Side-chain swaps in a minibinder for a DUF2750 protein

The site on this DUF2750 domain-containing protein from Betaproteobacteria poses a mixed chemical problem. It presents a strand whose backbone needs hydrogen-bond partners, a partly hydrophobic helical surface, and loops bearing charges of both signs. A binder must give each a substitute for the water it displaces. All structures and binding outcomes described here are computational predictions, and none comes from an assay.

The target sequence is: MSYRLTHQEMESVSRLSQEARLEHFIKRVIDWEEIWSLRNDSGWVISQTDDSNIVAPFWPHPEYAKQCAVDEWSDTEPAVIELGVFLDKWLPGLWKDGRLVEVFRTPKQNGGVMTPTALRELVTAECNEAYGDDL

The starting binder, of 82 residues, is: QEEYDPESIIFRLYRPGGKAFTFSPKTPPEELREILEELLEILEEDPEDKAARRGAIELYKVLRRKGEPEPIEDEEIRREVQ

Predicted structure:
């Protein structure tokens, strides 16, 4: 189970701007070393955003991902990816496959869309500021 | 704690107010072609439907990776798939 998350915090964070949610994502991810996405028995979701991009979606906590698992996505559940695996396998693999990433969408707001390499650089830079190069 | 595997993904193509499409690399080529045909029909009626266009591009790519390439008549789609 990830960090404790109250309903009040969920409401507050979900109202933040896209950029502020990206900053929140990175902070939580380097602290807890967990990334969350959605999957079912068939695999992980690759989804189309409102602006037609094809993205792999990611969240800092399972409850945020779960709030997005509605309607056509109701057959999926949150699943965790370890930070090292995310940086070393997921982001390079998504890049090789020509996929973008969407960071921290909510039911009311799209997440920030970027290349997997851009996200890897942001996370790595924050890890270096916090811990040096000890990832 | 799963590693990334391109064969263990599902695509969710969503059109506001329209039909959603779900498929994966393991979906039989005949079913992929049926979805593609439906998206191309949507584009025939509304060439500016960006969701249908992006979905068609993804289906052409999946079919090509499976060794079952589909001829692409739309020049803009062809450039994106190439």
């Amino acid at each position: 189970m990830s960090y404790r998350l109250t309903h009040q915090e969920m409401e507050s964070v979900s109202r933040l701007s896209q950029e502020a949610r990206l900053e929140h994502f990175i902070k939580r991810v380097i602290d807890w070393e967990e990334i969350w996405s959605l999957r079912n028995d068939s695999g992980w979701v690759i989804s189309q955003t409102d602006d037609s991009n094809i993205v792999a979606p990611f969240w800092p906590h399972p409850e945020y991902a779960k709030q997005c698992a509605v309607d056509e996505w109701s057959d999926t559940e949150p699943a965790v990816i370890e930070l090292g695996v995310f940086l070393d396998k997921w982001l390079p693999g998504l890049w090789k496959d020509g996929r973008l990433v969407e960071v921290f969408r909510t039911p009311k707001q799209n997440g920030g869309v970027m290349t997997p390499t851009a996200l890897r650089e942001l996370v790595t830079a924050e890890c270096n500021e916090a811990y040096g190069d000890d990832l | 704690q799963e590693e990334y595997d391109p064969e263990s993904i599902i695509f969710r193509l969503y059109r506001p107010g329209g039909k959603a499409f779900t498929f994966s690399p393991k979906t039989p080529p005949e079913e992929l072609r049926e979805i593609l045909e439906e998206l191309l029909e949507i584009l025939e009626e509304d060439p500016e439907d960006k969701a249908a266009r992006r979905g068609a591009i993804e289906l052409y790519k999946v079919l090509r990776r499976k060794g079952e390439p589909e001829p692409i008549e739309d020049e803009e789609i062809r450039r994106e798939v190439q």

In the starting model, the binder's first strand pairs with the target's backbone at Trp44, Ile46 and Gln48. Its N-terminal loop lies against the target helix bearing Lys89 and Trp90, and its second helix meets the target's Ser52, Ile54 and Arg99. Each variant is built on the baseline, the best design so far, and compared with it. Every swap is in the binder.

1. Once lysine is introduced in place of Glu58, the predicted interaction with the target weakens greatly. Glu58, in the second helix, rests against the target's Ile54 and forms a salt bridge with its Arg99. Lysine would set a positive charge beside that arginine, exchanging attraction for repulsion. This is a likely cause, although the variant yields no reliable model of the complex to inspect. The starting design remains the baseline.

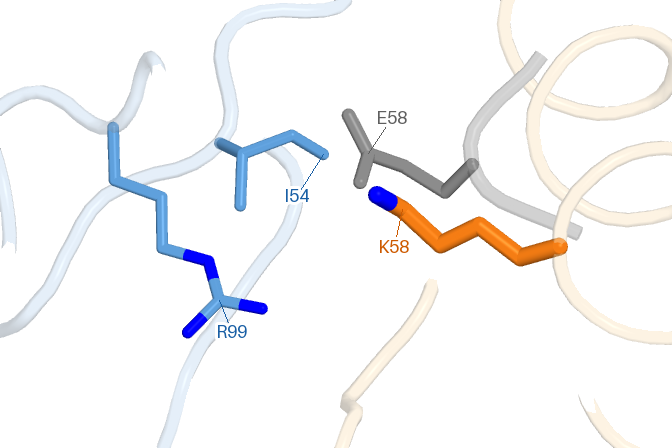
Lysine in place of Glu58 near the target's Ile54 and Arg99, with the old side chain gray, the new one orange and target residues blue. Dashes in these pictures mark polar contacts in a single prediction; the text counts only contacts that most of the models share.

2. Introduced into the binder, histidine in place of Lys50 leaves the predicted affinity about the same. Either side chain, projecting from the second helix, only grazes the target's Ser52. So marginal a contact presumably gives little to gain or lose, and the swap is not carried forward.

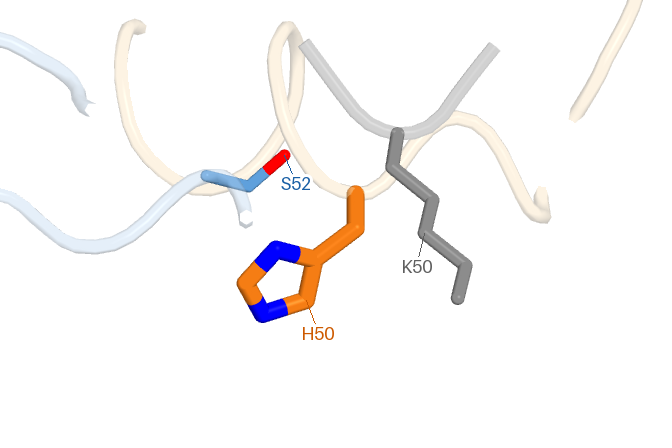
Histidine in place of Lys50, beside the target's Ser52.

3. Consider asparagine in place of Ser8 together with aspartate in place of Arg65. Relative to the baseline, the predicted affinity is raised. Residue 8, in the loop before the first strand, hydrogen-bonds to the target's Trp44 backbone to backbone, and asparagine preserves this bond. Arg65, in the second helix, only brushes the target's Asp97, while aspartate makes no lasting contact. These contacts do not explain the gain, and neither swap can be credited alone. Both enter the baseline.

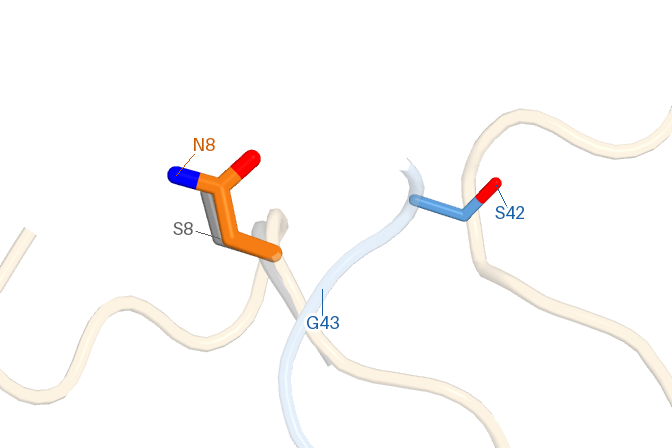
Asparagine in place of Ser8, near the target's Ser42 and Gly43.

4. For the binder in complex with the target, isoleucine in place of Glu2 with arginine in place of Glu58 is predicted to be a strongly affinity-reducing change. The complex can no longer be modelled with confidence. Glu2, in the N-terminal loop, bonds to the target's Trp90 through its backbone, which isoleucine could in principle also do. Arginine at 58, however, repeats the charge reversal of variant 1 opposite the target's Arg99. That could suffice to explain the loss, leaving the effect of isoleucine unknown. Neither swap is kept.

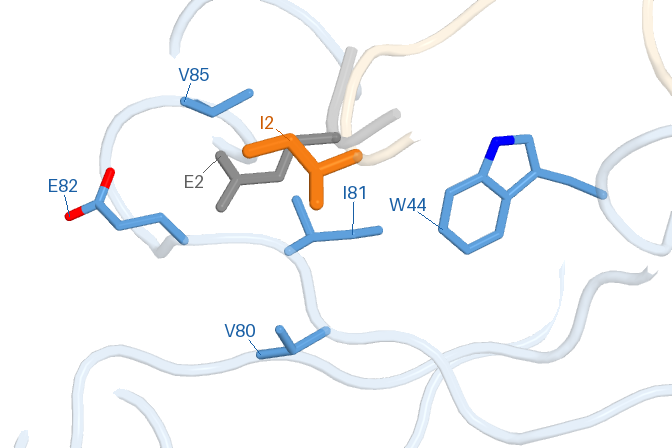
Isoleucine in place of Glu2, among the target's Trp44, Val80, Ile81, Glu82 and Val85.

5. Following the swap of valine in place of Ile10, predicted binding is enhanced. Both residues hold the first strand to the backbone of the target's Trp44 and Ile46. Isoleucine lies against the target's Ser42 and Gly43, whereas valine lies against Ser42 and Val45, and the binder's Glu2 gains a hydrogen bond to the target's Trp44. Valine keeps the β-branching that suits a strand while shedding one carbon, which may let it seat more comfortably. Val10 joins the baseline.

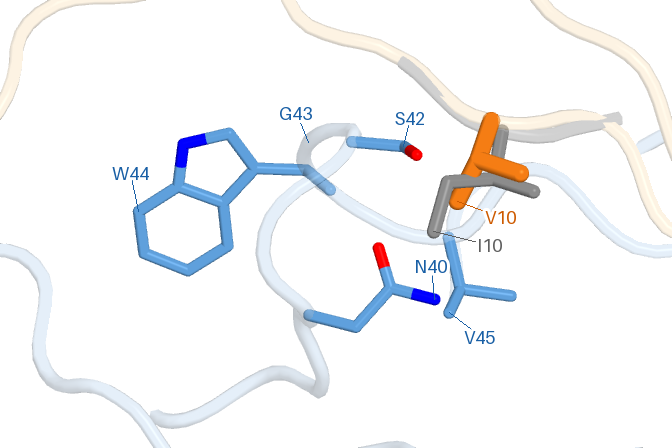
Valine in place of Ile10, with the target's Asn40 and Ser42 through Val45.

6. Should glutamate in place of Ala20 and phenylalanine in place of Lys50 be adopted, the target is expected to be held more weakly. Ala20, in a binder loop, lightly touches the target's Glu72. Glutamate presses against that residue, bringing two negative charges together, while phenylalanine at 50 still only skims the target's Ser52. Position 20 is the likelier source of the loss, though the pair does not isolate it. The baseline stands.

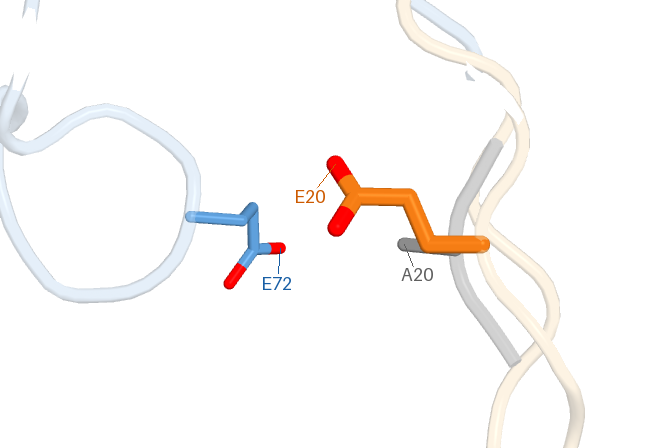
Glutamate in place of Ala20, next to the target's Glu72.

7. Once arginine alone is introduced in place of Ala20, the predicted interaction weakens greatly. Opposite charges might seem a natural match, but the arginine leans on the target's Glu72 without forming a salt bridge, and the bond from the binder's Glu2 to the target's Trp44 disappears. Since variants with long side chains of either charge fare poorly here, size may matter more than charge. Alanine is retained.

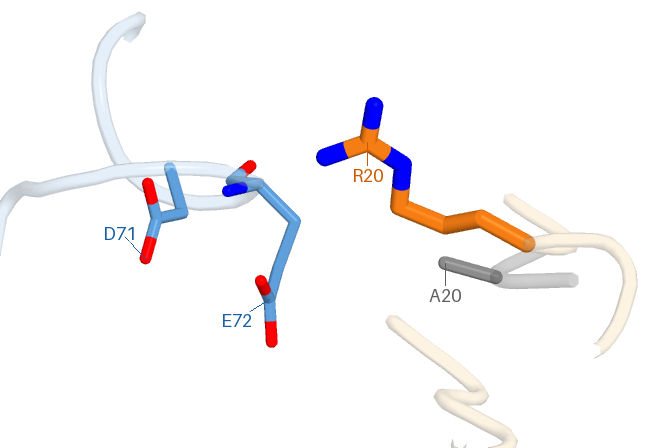
Arginine in place of Ala20, near the target's Asp71 and Glu72.

8. Introduced together, serine in place of Ala51 and isoleucine in place of Glu58 give a predicted affinity that is severely compromised. In the second helix, the backbone of Ala51 bonds to the target's Gln48 and Ser52, whereas serine bonds only to Gln48. Isoleucine keeps the contact with the target's Ile54 but cannot form the salt bridge to Arg99. The binder's Arg54 gains a bond to the target's Ser52 backbone, while its Glu2 and Val10 each lose a contact. Serine may share the blame, but the result suggests that position 58 needs its negative charge. Both swaps are dropped.

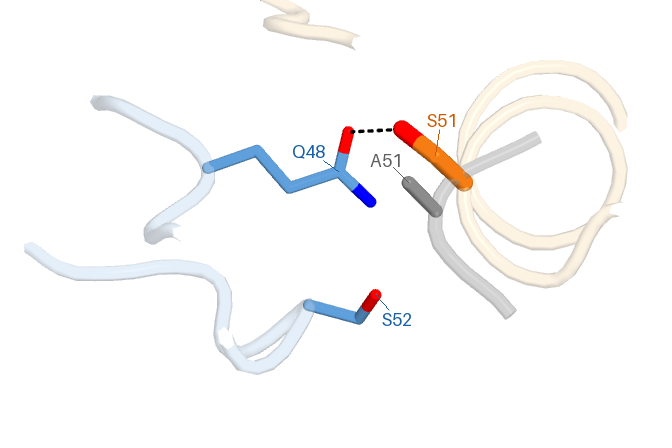
Serine in place of Ala51, with the target's Gln48 and Ser52.

9. Consider arginine in place of Leu13. The predicted affinity is sharply lowered, and the binder finds no dependable placement on the target. In the baseline, this leucine of the first strand nestles against the target's Gln48 and Ile54. A long, charged side chain is probably ill suited to covering the hydrophobic isoleucine. Leucine stays.

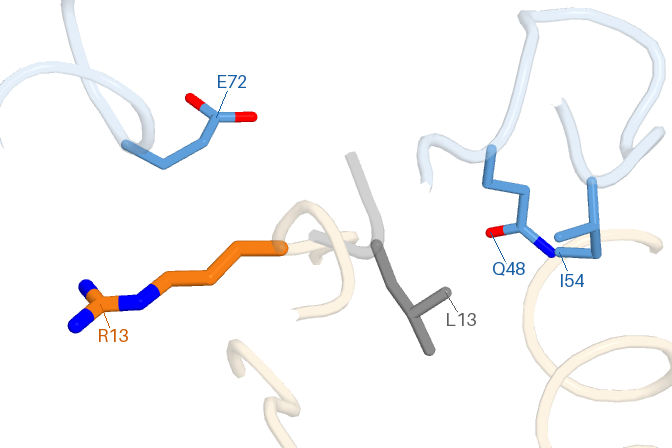
Arginine in place of Leu13, with the target's Gln48, Ile54 and Glu72.

10. For the complex, threonine in place of Ile9 with valine in place of Lys50 is predicted to be an affinity-reducing change. Threonine, in the first strand, still meets the target's Ile46, and valine remains at the fringe of its Ser52. Elsewhere, the binder's Tyr4 and Arg54 gain hydrogen bonds to the target's Arg99 and Asn53 respectively, while its Glu2 and Glu3 each lose a contact. A hydroxyl group may be a poor neighbor for Ile46, but valine could also contribute, since it favors helices less than lysine does. The baseline is unchanged.

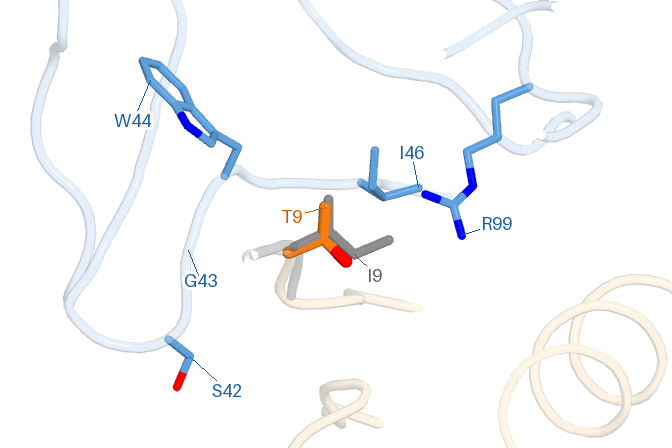
Threonine in place of Ile9, near the target's Trp44, Ile46 and Arg99.

11. Following the swap of arginine in place of Val10, predicted binding is greatly reduced. The strand pairing survives, and the arginine even forms a salt bridge with the target's Asp75, one of several new contacts. However, the hydrophobic contact with the target's Val45 is lost, as are links from the binder's Glu2, Glu3 and Arg12 to the target's Trp44, Lys89 and Glu72 backbone, respectively. New charge pairs apparently cannot compensate for losing a compact, nonpolar fit. Valine is kept.

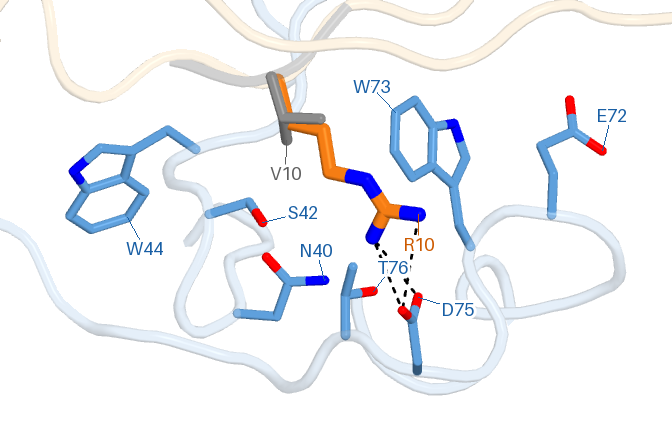
Arginine in place of Val10, with the target's Ser42, Trp44, Glu72, Trp73 and Asp75.

12. Should arginine in place of Tyr4 and phenylalanine in place of Ile9 be adopted, the target is expected to be held far more weakly. No trustworthy bound arrangement emerges. Tyr4, in the N-terminal loop, covers the target's Trp90, Gly93, Leu94 and Asp97 and hydrogen-bonds to Asp97. Arginine would put a charge on this largely nonpolar patch, while phenylalanine might crowd the strand at the target's Ile46. Either could be responsible, and neither is carried forward.

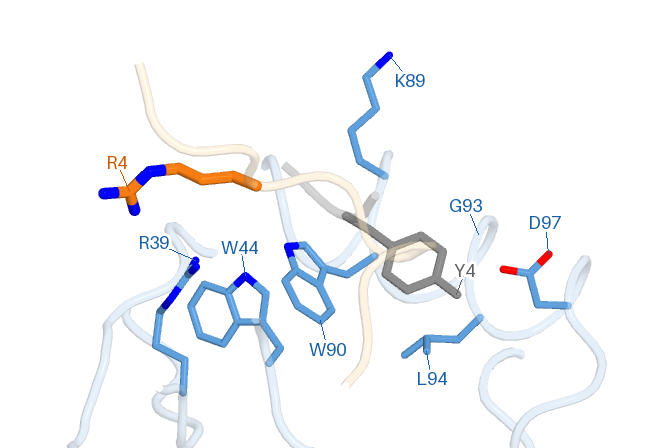
Arginine in place of Tyr4, with the variant laid onto the earlier design's pose near the target's Trp90, Gly93, Leu94 and Asp97.

13. Once tryptophan in place of Tyr4 and leucine in place of Arg54 are introduced, the predicted interaction persists essentially unaltered. Tryptophan covers the target's Trp90, Gly93 and Leu94 and still hydrogen-bonds to Asp97. Leucine, in the second helix, extends the contact with the target's Ser52 to Asn53 and Ile54, and small gains and losses occur elsewhere. Another aromatic hydrogen-bond donor thus seems acceptable at position 4, although the two swaps could offset each other. The baseline keeps Tyr4 and Arg54.

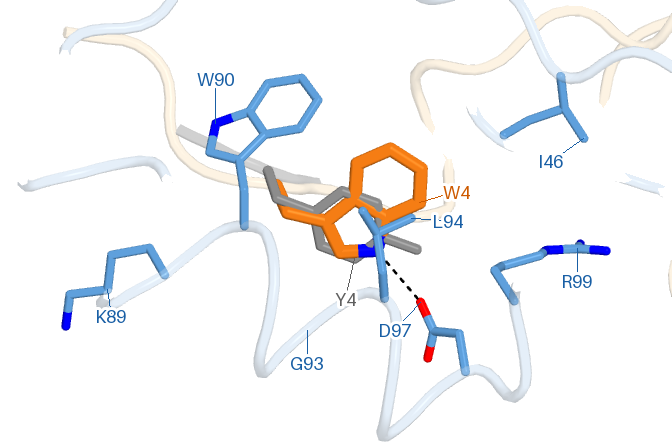
Tryptophan in place of Tyr4, with the target's Trp90, Gly93, Leu94, Asp97 and Arg99.

14. Introduced into the binder, valine in place of Ile9 gives a predicted affinity that is improved. The contact with the target's Ile46 remains. The binder's Tyr4 gains a hydrogen bond to the target's Arg99, and its Glu2 loses the one to Trp44. Both shifts also occur in variant 10, so they cannot alone explain the gain. Valine has the shape of threonine without the hydroxyl, suggesting that a small, wholly nonpolar side chain fits best. Val9 enters the baseline.

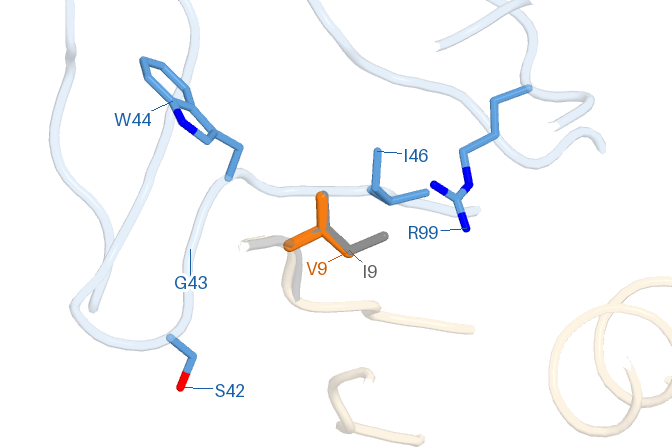
Valine in place of Ile9, near the target's Trp44, Ile46 and Arg99.

15. Consider isoleucine in place of Tyr4. The predicted affinity is lowered drastically, and the binder's position becomes uncertain. In the baseline, tyrosine spreads over the target's helix and hydrogen-bonds to both its Asp97 and its Arg99. Isoleucine offers neither a flat ring nor a polar group. Read with variants 12 and 13, this suggests that greasiness alone is insufficient here. Tyrosine remains.

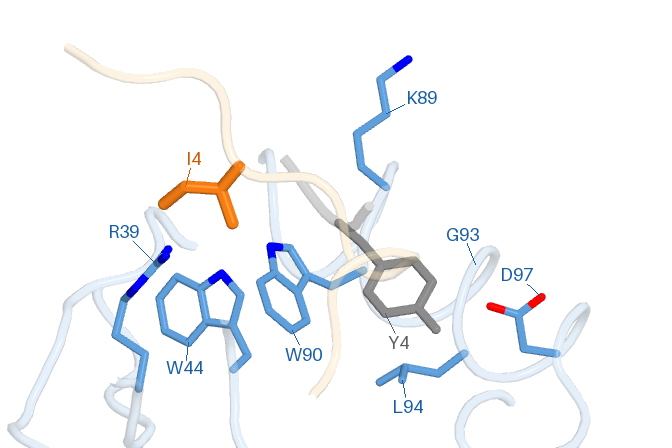
Isoleucine in place of Tyr4, with the variant laid onto the earlier design's pose near the target's Trp90, Gly93, Leu94 and Asp97.

16. For the complex, leucine in place of Ile35 is predicted to be an affinity-reducing change. This position, in the first helix, makes no sustained contact with the target in either form. Yet the binder's Leu13 shifts from the target's Ile54 to Gln48, and its Arg54 from the target's Ser52 to Ile54. The effect is presumably indirect, perhaps through altered packing within the binder. The swap is set aside.

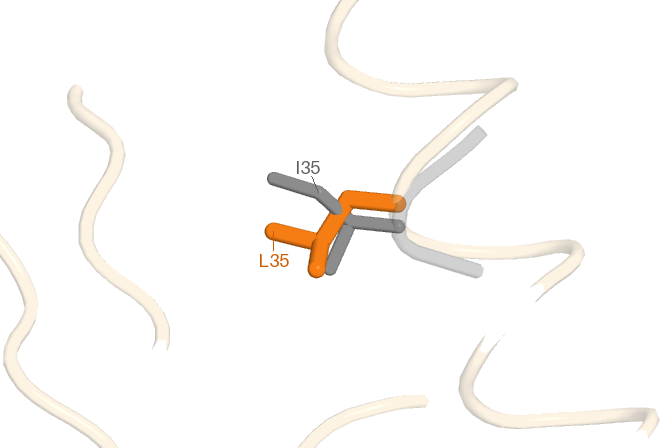
Leucine in place of Ile35, with no target residue close enough to be drawn.

17. Following the swaps of tyrosine in place of Phe11 and valine in place of Ile42, predicted binding is reduced. Tyrosine, in the first strand, keeps the ring's contacts with the target's Ile46 and Arg99 and adds a hydrogen bond to Arg99. Meanwhile the binder's Tyr4 loses its own bond to that arginine, its Arg12 loses a salt bridge to the target's Asp75, and its Leu13 leaves the target's Ile54. The two tyrosines may compete for one partner. Position 42, in the first helix, lies off the interface but could act indirectly, as position 35 seems to. Neither swap is kept.

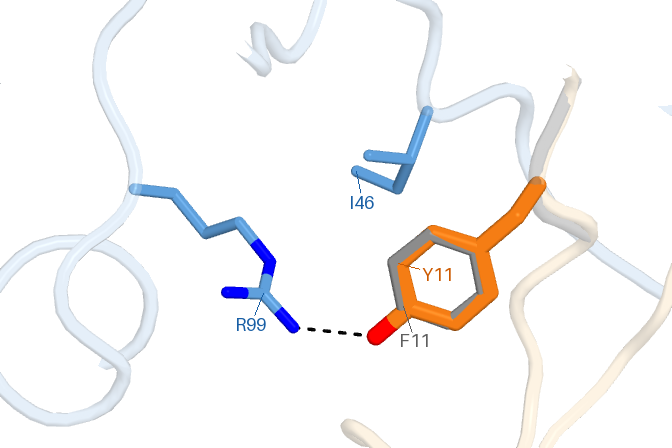
Tyrosine in place of Phe11, with the target's Ile46 and Arg99.

The best design overall is variant 14, which carries Asn8, Val9, Val10 and Asp65. Its interface is modelled with confidence, and it is predicted to bind far better than the starting design.

Its sequence is: QEEYDPENVVFRLYRPGGKAFTFSPKTPPEELREILEELLEILEEDPEDKAARRGAIELYKVLRDKGEPEPIEDEEIRREVQ

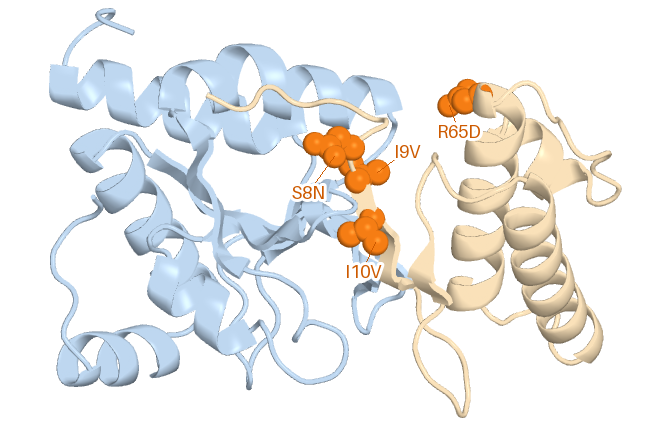
The whole final complex, with the target pale blue, the binder pale orange and side chains that differ from the start shown as orange spheres.

The predictions favor a binder that pairs a strand with the target's backbone from Trp44 to Gln48, using small, nonpolar, β-branched side chains at binder positions 9 and 10. Along that strand, the best model has phenylalanine at 11 against the target's Ile46 and Arg99, arginine at 12 bridging to its Asp75, and leucine at 13 covering its Ile54. On either side, the predictions favor an aromatic hydrogen-bond donor at binder position 4, over the target's Trp90 to Asp97 patch, and glutamate at 58, opposite the target's Arg99. Binder position 20 is best left small and position 35 left as isoleucine, while position 50 tolerates histidine.

The changes to avoid, by the same predictions, are removing or reversing the charge at 58, giving up the ring at 4, and placing arginine at 10, 13 or 20. An added salt bridge or hydrogen bond is no assurance of better predicted binding when it comes at the cost of the existing fit.